# Editing a nanobody against serine peptidase inhibitor Kazal type 1

The target is serine peptidase inhibitor Kazal type 1.

Target sequence: MKITSIFLLTILALMSYSGDCRINKQGRQPVCEDIGGCIKIYDPVCGTDGRTYPNECTLCQENKNRQFPVLIRKKGTC

Starting nanobody, numbered sequentially along the chain: QVQLVESGGGLVQAGGSLRLSCAASGFTHEILAHHWYRQAPGKEREWVAAIEVASGSTHYADSVKGRFTISRDNAKNTVYLQMNSLKPEDTAVYYCNVETLVSKRLIEDYWGQGTQVTVSS

A model of the two together, with the target as the first chain:
């Protein structure tokens, strides 16, 4: 059906343009061990929020106070 | 020898503004980022904002986005937190934090003593 195809194409196009941040969120969950603190090792990760965290444990600590956790987009600085 | 001196806290009515300052001195290692944290009575300390030194990128907790602005004066080695549209839930002790790269693989955090912000309704 032409109308259905037009709606599907426009929905797909909108997802391609503006939905990448919500649907194509490319991140892994951090491995978090809640043992009171983080070792002060510099081993940075780039969060899905665009922030560089000094290590994965620090991202875990910050996620405790978030309604929606930040995931790891890639190893290293953003 | 490292010192962080916070200032600018106080009592303000809801909807008002405050500007916090954190003057940093005595640092000999590369500063990676400056942070503001806060701790309300009976709650855990929470991250508020960050400015990354190398990129200049700024980041904010969702609860303060659009109301708070972090900035840095590189010449004075001073970081600011401009707090607008203050709410009673912003009442807390605010701490500045400096994150340094001590070696290629080690970091060190430095904390101020905190400054009280009280927002009355």
């Amino acid at each position: 059906m032409k109308i259905t195809s037009i709606f599907l194409l426009t929905i797909l196009a909108l997802m391609s343009y503006s939905g990448d941040c919500r649907i194509n969120k490319q991140g892994r969950q951090p491995v978090c061990e809640d043992i009171g603190g983080c070792i002060k090792i510099y081993d940075p990760v780039c969060g899905t929020d665009g922030r560089t965290y000094p290590n994965e444990c620090t991202l875990c600590q910050e996620n405790k106070n978030r309604q929606f956790p930040v995931l790891i987009r890639k190893k290293g600085t953003c | 020898q490292v010192q962080l001196v916070e200032s600018g806290g106080g009592l303000v009515q809801a909807g008002g503004s405050l500007r916090l300052s954190c003057a940093a001195s005595g640092f000999t290692h590369e500063i990676l980022a400056h942070h503001w944290y806060r701790q309300a009575p009976g709650k855990e300390r929470e991250w508020v904002a960050a400015i990354e030194v190398a990129s200049g990128s700024t980041h904010y907790a969702d609860s303060v986005k659009g109301r708070f602005t972090i900035s840095r004066d590189n010449a004075k080695n001073t970081v600011y937190l401009q707090m607008n549209s203050l709410k009673p839930e912003d009442t807390a002790v605010y701490y500045c934090n400096v994150e340094t790269l001590v070696s290629k693989r080690l970091i060190e955090d430095y904390w101020g003593q905190g400054t009280q912000v009280t927002v009355s309704s």

All structures here are computed, and every statement about binding rests on prediction rather than measurement.

## 1. S55G/I107W

Binding to the target under S55G/I107W is predicted to be greatly improved, and the variant becomes the running best. In CDR3, Trp107 keeps the contacts of Ile107: a hydrogen bond between its backbone and that of target Lys40, and packing against target Lys40, Tyr42 and Pro54. Its broad indole ring plausibly covers this patch more fully. CDR2 position 55 has no stable contact before or after, while nearby His59 now reaches target Gly50. The gain cannot be assigned to either edit alone.

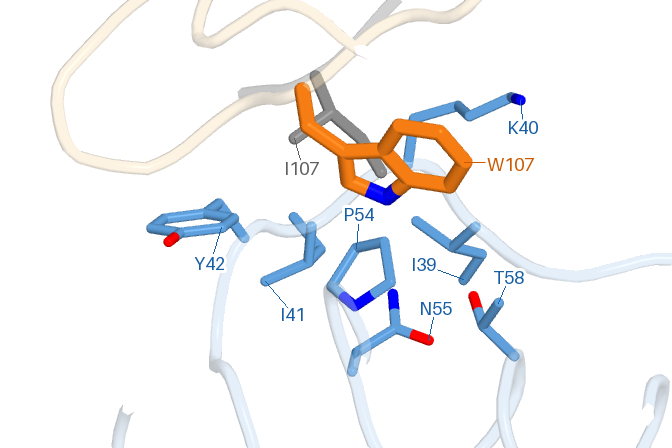
I107W beside target Lys40, Tyr42 and Pro54, with the old side chain in gray, the new one in orange and target residues in blue. Only one of the repeated predictions is pictured each time, with dashes for its possible hydrogen bonds; the text follows the consensus of the predictions, so the two can differ.

## 2. A33S/H34N/W107I

The predicted effect of A33S/H34N/W107I is a large loss of target engagement. The two CDR1 positions stay clear of the target. Ile107 retains the same partners as tryptophan, but binder His59 loses target Gly50 and binder Leu106 loses target Ile41. The smaller side chain may seat the nanobody less well, although the CDR1 edits could also contribute.

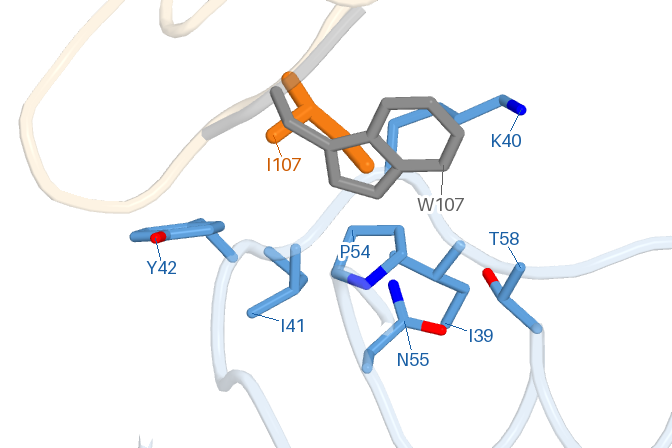
W107I with target Lys40, Ile41, Tyr42 and Pro54.

## 3. L101D/R105K/D109N

With L101D/R105K/D109N, computed binding comes out far weaker than for the running best. No reliable complex is obtained, so only the former contacts of these CDR3 residues are known. Leu101 packs against target Tyr42, Arg105 bonds to it backbone to backbone, and Asp109 forms a salt bridge with target Lys40. Placing a charge against the aromatic ring and neutralising the lysine's partner are both plausible costs.

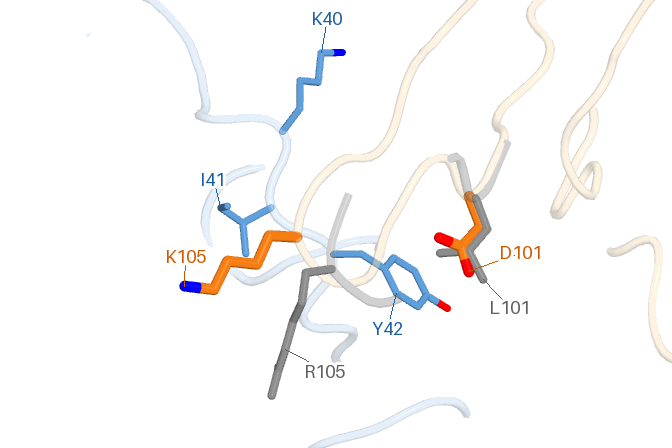
R105K and L101D near target Lys40 and Tyr42, overlaid on the earlier pose.

## 4. L32S/R105Q

Binding under L32S/R105Q is predicted to be severely impaired, and the variant's placement is uncertain. In the running best, CDR1 Leu32 also rests against target Tyr42, and serine offers that ring little nonpolar surface. Glutamine could in principle keep the backbone bond of binder position 105, so that contact suggests no obvious penalty.

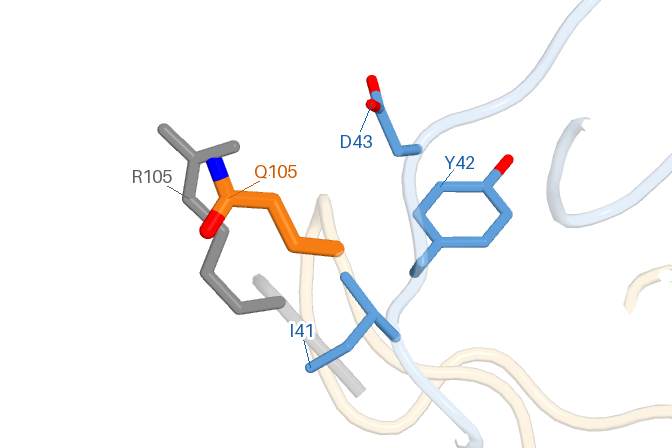
R105Q near target Ile41, Tyr42 and Asp43, overlaid on the earlier pose.

## 5. E99W/K104R/L106T

For E99W/K104R/L106T, modelled engagement falls sharply relative to the running best, leaving no trustworthy pose. Before these CDR3 edits, Glu99 packs against target Pro54, Lys104 only grazes target Tyr42, and Leu106 lies against target Ile41. A second tryptophan may crowd the proline already covered by binder Trp107, and threonine is a shorter, more polar partner for the isoleucine.

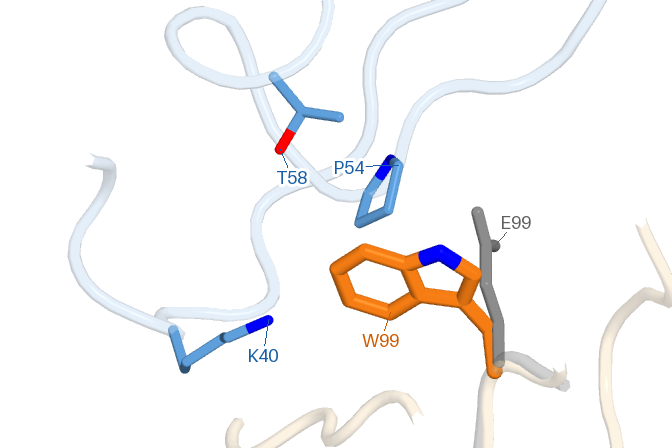
E99W near target Lys40, Pro54 and Thr58, overlaid on the earlier pose.

## 6. E52D/R105L/L106F

With E52D/R105L/L106F, predicted binding is weaker than for the running best. CDR2 Glu52 hydrogen-bonds to the backbone of target Thr52, whereas aspartate, one methylene shorter, makes no lasting contact. Binder Leu105 preserves the backbone bond to target Tyr42, and Phe106 still meets target Ile41. The lost CDR2 bond is the most visible explanation, though it is not isolated.

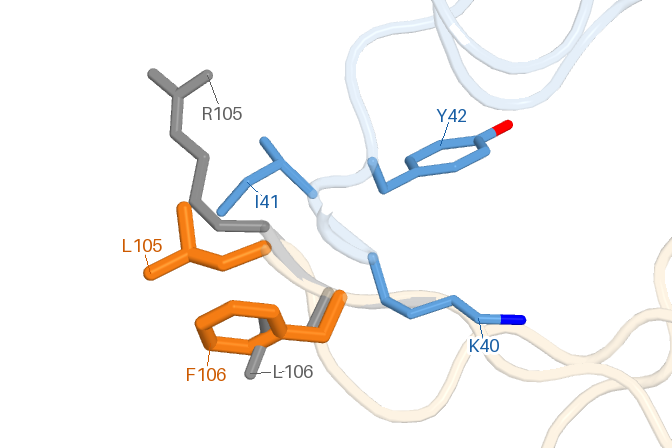
R105L and L106F with target Lys40, Ile41 and Tyr42.

## 7. H35Y/R105V

Binding under H35Y/R105V is expected to be heavily impaired, and the model cannot place the variant with confidence. CDR1 His35 sits at the edge of contact with target Arg51, where a larger tyrosine may not fit. Valine, branched close to the backbone, might also alter the CDR3 conformation that pairs with target Tyr42.

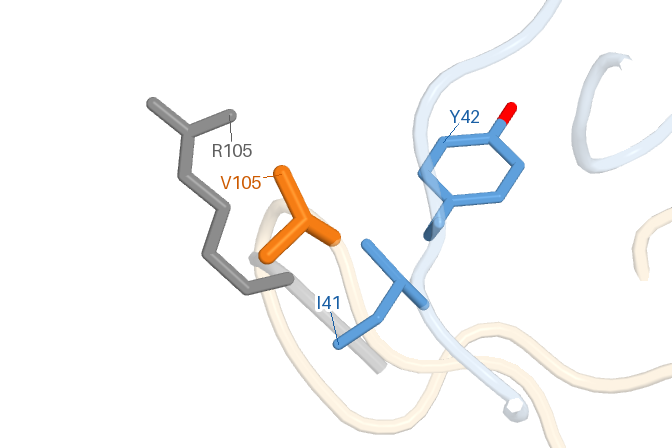
R105V near target Ile41 and Tyr42, overlaid on the earlier pose.

## 8. E52D/L101V/D109W

The computed effect of E52D/L101V/D109W is a steep drop in engagement, with no dependable binding mode. Shortening binder residues 52 and 101 may take them out of reach of target Thr52 and Tyr42, respectively. Tryptophan at binder position 109 cannot supply the negative charge that pairs with target Lys40.

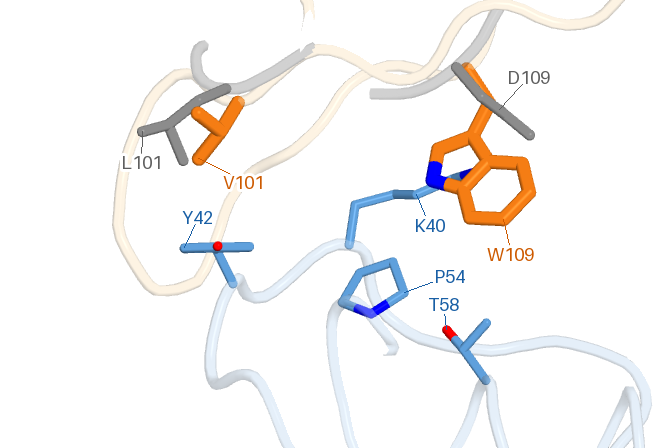
D109W and L101V near target Lys40, Tyr42 and Pro54, overlaid on the earlier pose.

## 9. E52D/W107I

With E52D/W107I, binding is predicted to be much weaker than for the running best, and the geometry of the complex is unresolved. Both edits have appeared separately in poorer variants. Together they may loosen two anchors at once: the CDR2 bond to target Thr52 and the CDR3 cover over target Lys40, Tyr42 and Pro54.

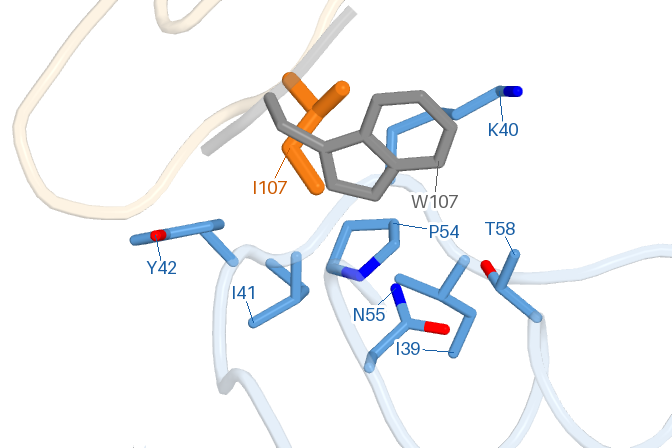
W107I among target Lys40, Tyr42, Pro54 and Asn55.

## 10. E99G/L106P

Modelled binding under E99G/L106P is badly impaired, and no convincing complex emerges. Glycine removes the binder side chain that rests on target Pro54. Proline replaces the leucine facing target Ile41 and constrains the backbone between binder residues 105 and 107, which could distort both of their hydrogen bonds to the target.

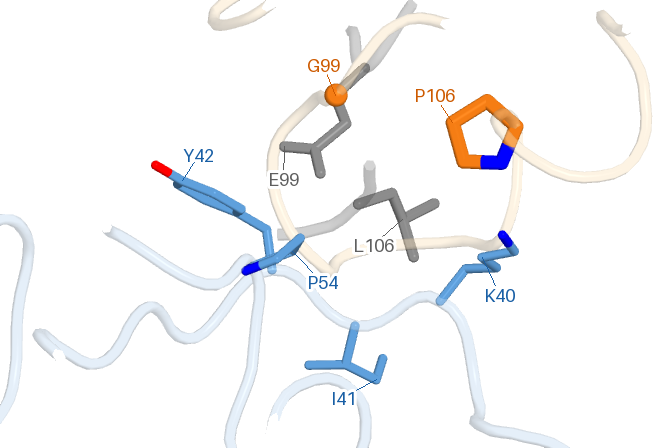
L106P and E99G near target Ile41, Tyr42 and Pro54, overlaid on the earlier pose.

## 11. L32I/K104R/W107Y

For L32I/K104R/W107Y, predicted engagement is greatly reduced, and the pose is again unreliable. Each edit is chemically conservative, yet all three binder positions border target Tyr42. Isoleucine changes the branching at 32, and tyrosine presents a smaller ring at 107. This may indicate a demand for particular shapes, but the former contacts do not explain the size of the loss.

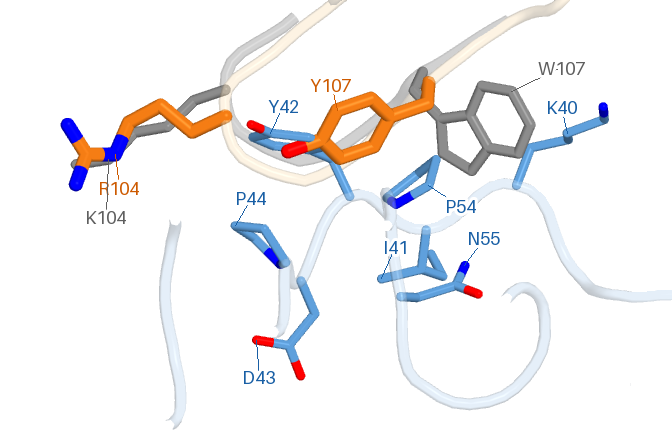
W107Y and K104R near target Lys40, Tyr42 and Pro54, overlaid on the earlier pose.

## 12. L32D/D109S

With L32D/D109S, computed binding comes out far below the running best, without a credible placement on the target. The net charge is unchanged, but a carboxylate moves from a position that pairs with target Lys40 to one that packs against target Tyr42. Charge thus appears useful only where it has a suitable partner.

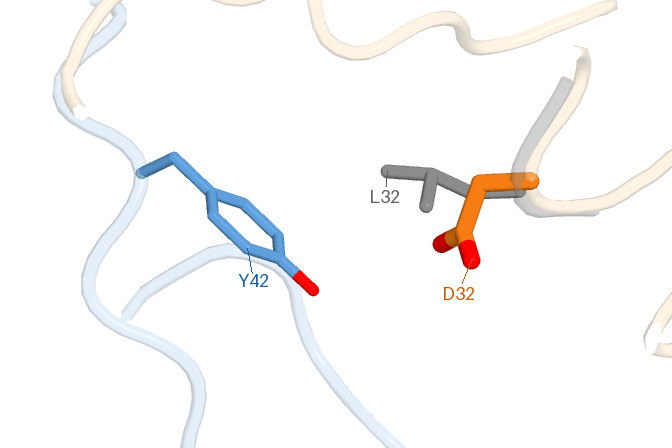
L32D beside target Tyr42, overlaid on the earlier pose.

## 13. A54S/W107M

Binding under A54S/W107M is predicted to be impaired. CDR2 position 54 makes no regular contact in either form. Binder Met107 keeps the backbone bond and all three packing partners, but His59 loses target Gly50 and Leu106 loses target Ile41, just as in step 2. The recurrence suggests that the rigid bulk of tryptophan supports contacts beyond its own.

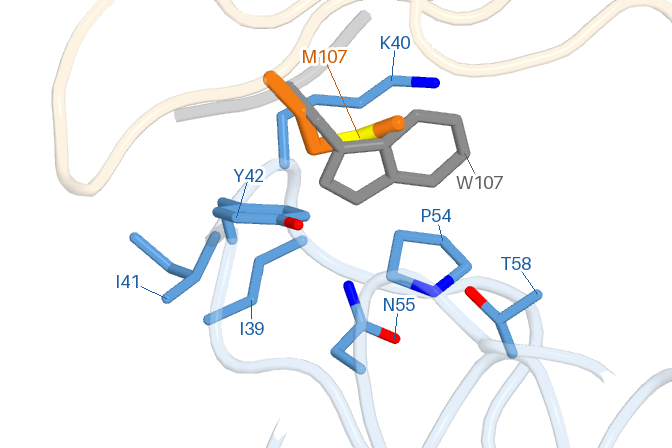
W107M with target Lys40, Ile41, Tyr42 and Pro54.

## 14. E52D/L106F/W107Y

The modelled effect of E52D/L106F/W107Y is a major reduction in engagement, with no well-defined pose. Binder Asp52 and Phe106 are compatible with a defined, if poorer, complex in step 6. Here they accompany a smaller ring over target Lys40, Tyr42 and Pro54, which hints that aromatic character alone does not replace Trp107.

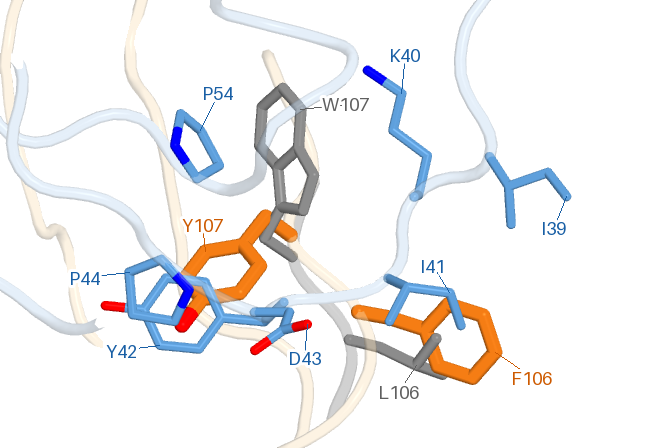
W107Y and L106F near target Lys40, Ile41 and Tyr42, overlaid on the earlier pose.

## 15. H59E/L106K

With H59E/L106K, predicted binding is weaker than for the running best. CDR2 Glu59 keeps the contact with target Gly50 but loses Arg51, despite their opposite charges. Binder Lys106 leaves target Ile41 and only brushes Lys40 and Tyr42. Elsewhere, framework Tyr37 gains a hydrogen bond to target Arg51, framework Glu44 meets target Asn65, and binder Glu52 switches from the backbone of target Thr52 to its side chain. These additions apparently do not offset the lost packing.

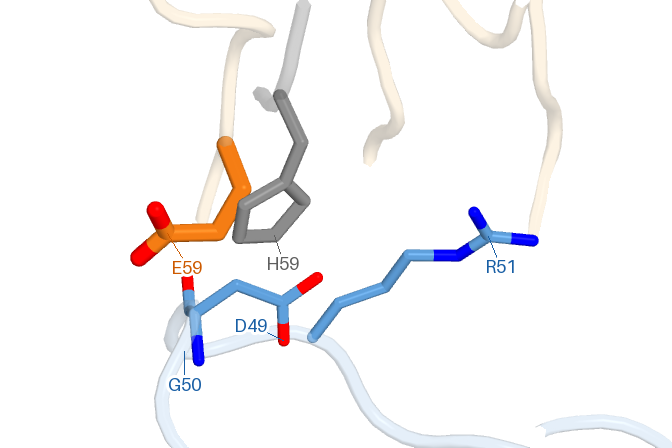
H59E with target Asp49, Gly50 and Arg51.

## 16. L101Y/K104D/W107F

Binding under L101Y/K104D/W107F is computed to be strongly impaired, and the variant has no secure position on the target. All three CDR3 residues lie around target Tyr42. Tyrosine adds bulk at 101, aspartate reverses the charge at 104, and phenylalanine shrinks the ring at 107, so any of them could disturb the fit.

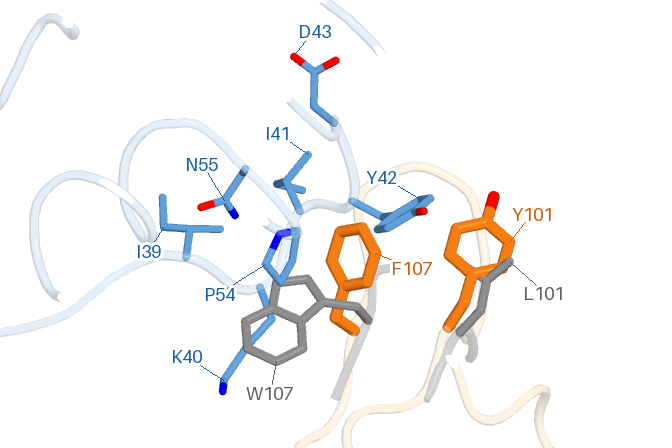
W107F and L101Y near target Lys40, Tyr42 and Pro54, overlaid on the earlier pose.

## 17. H29D/A54S/H59P

For H29D/A54S/H59P, predicted engagement is improved, and the variant becomes the running best. Positions 29 in CDR1 and 54 in CDR2 remain without stable contacts. Binder Pro59 packs against both target Gly50 and Arg51, as histidine did. In addition, binder His35 now packs against Arg51, while Tyr37 hydrogen-bonds to it and packs against target Glu62. The compact proline may let this face settle closer, although indirect effects of the other edits cannot be excluded.

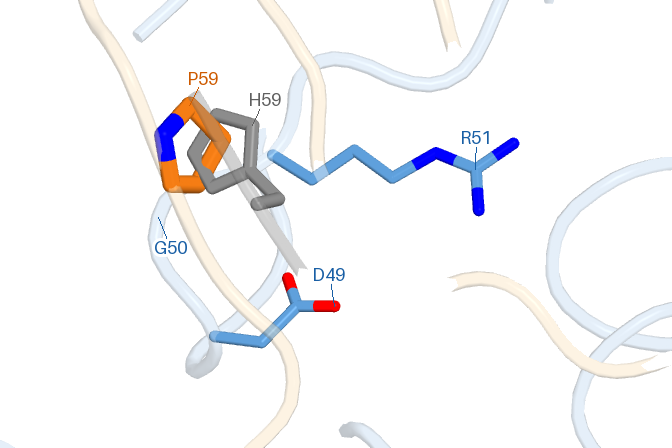
H59P with target Asp49, Gly50 and Arg51.

## 18. R105P/L106M

With R105P/L106M, binding is predicted to be far weaker than for the running best, and no firm pose is found. Proline lacks an amide hydrogen and restricts the backbone, so it may disrupt the pairing of binder residue 105 with target Tyr42. Methionine remains a nonpolar partner for target Ile41 and seems the milder change, though the two are not separated.

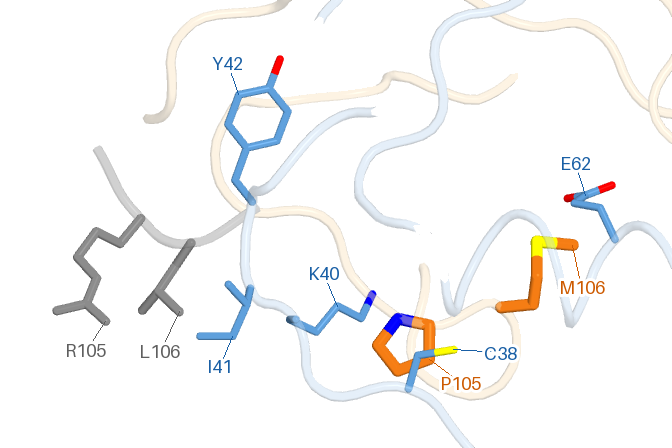
L106M and R105P near target Lys40, Ile41 and Tyr42, overlaid on the earlier pose.

## What the target asks of a binder

The best design overall is that of step 17, carrying H29D/A54S/S55G/H59P/I107W. It is predicted to bind far better than the starting nanobody, through a confidently modelled interface.

Final sequence: QVQLVESGGGLVQAGGSLRLSCAASGFTDEILAHHWYRQAPGKEREWVAAIEVSGGSTPYADSVKGRFTISRDNAKNTVYLQMNSLKPEDTAVYYCNVETLVSKRLWEDYWGQGTQVTVSS

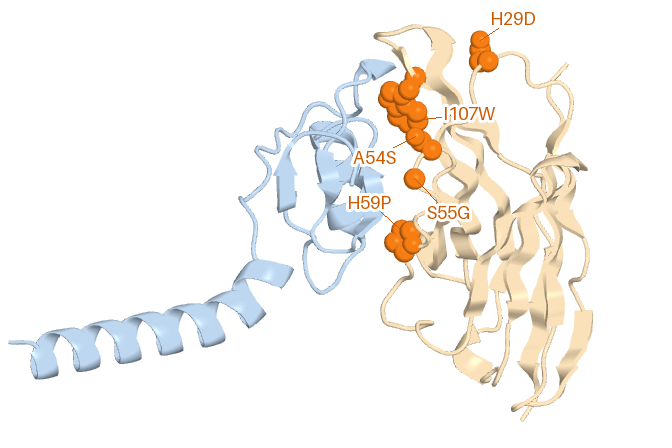
The final complex, with the target in pale blue, the binder in pale orange and side chains that differ from the start as orange spheres.

Because every step combines edits, preferences at single positions are inferences. The predictions favor a CDR3 whose backbone pairs with target Lys40 and Tyr42 through residues 107 and 105. They favor tryptophan at 107, spanning target Lys40, Ile41, Tyr42 and Pro54; every variant that replaces it fares worse. Binder leucines supply the surrounding nonpolar surface, 32 and 101 against target Tyr42 and 106 against target Ile41. Binder Glu99 rests on target Pro54, while Glu108 and Asp109 form salt bridges with target Lys40.

On the second patch, the predictions favor glutamate at binder position 52, long enough to bond to target Thr52, and a compact proline at 59 against target Gly50 and Arg51. Binder His35, Tyr37 and Trp47 surround that arginine. Tyr37 also bonds to Glu62 in the target's helix, where binder Glu44 meets Asn65.

The predictions disfavor a smaller side chain at binder position 107, polar or charged replacements for the three leucines, shortening Glu52, removing the charge at 109, and proline within the paired CDR3 backbone. Even conservative edits around target Tyr42 appear in much poorer variants, so a binder is expected to need the right shape there as well as the right chemistry.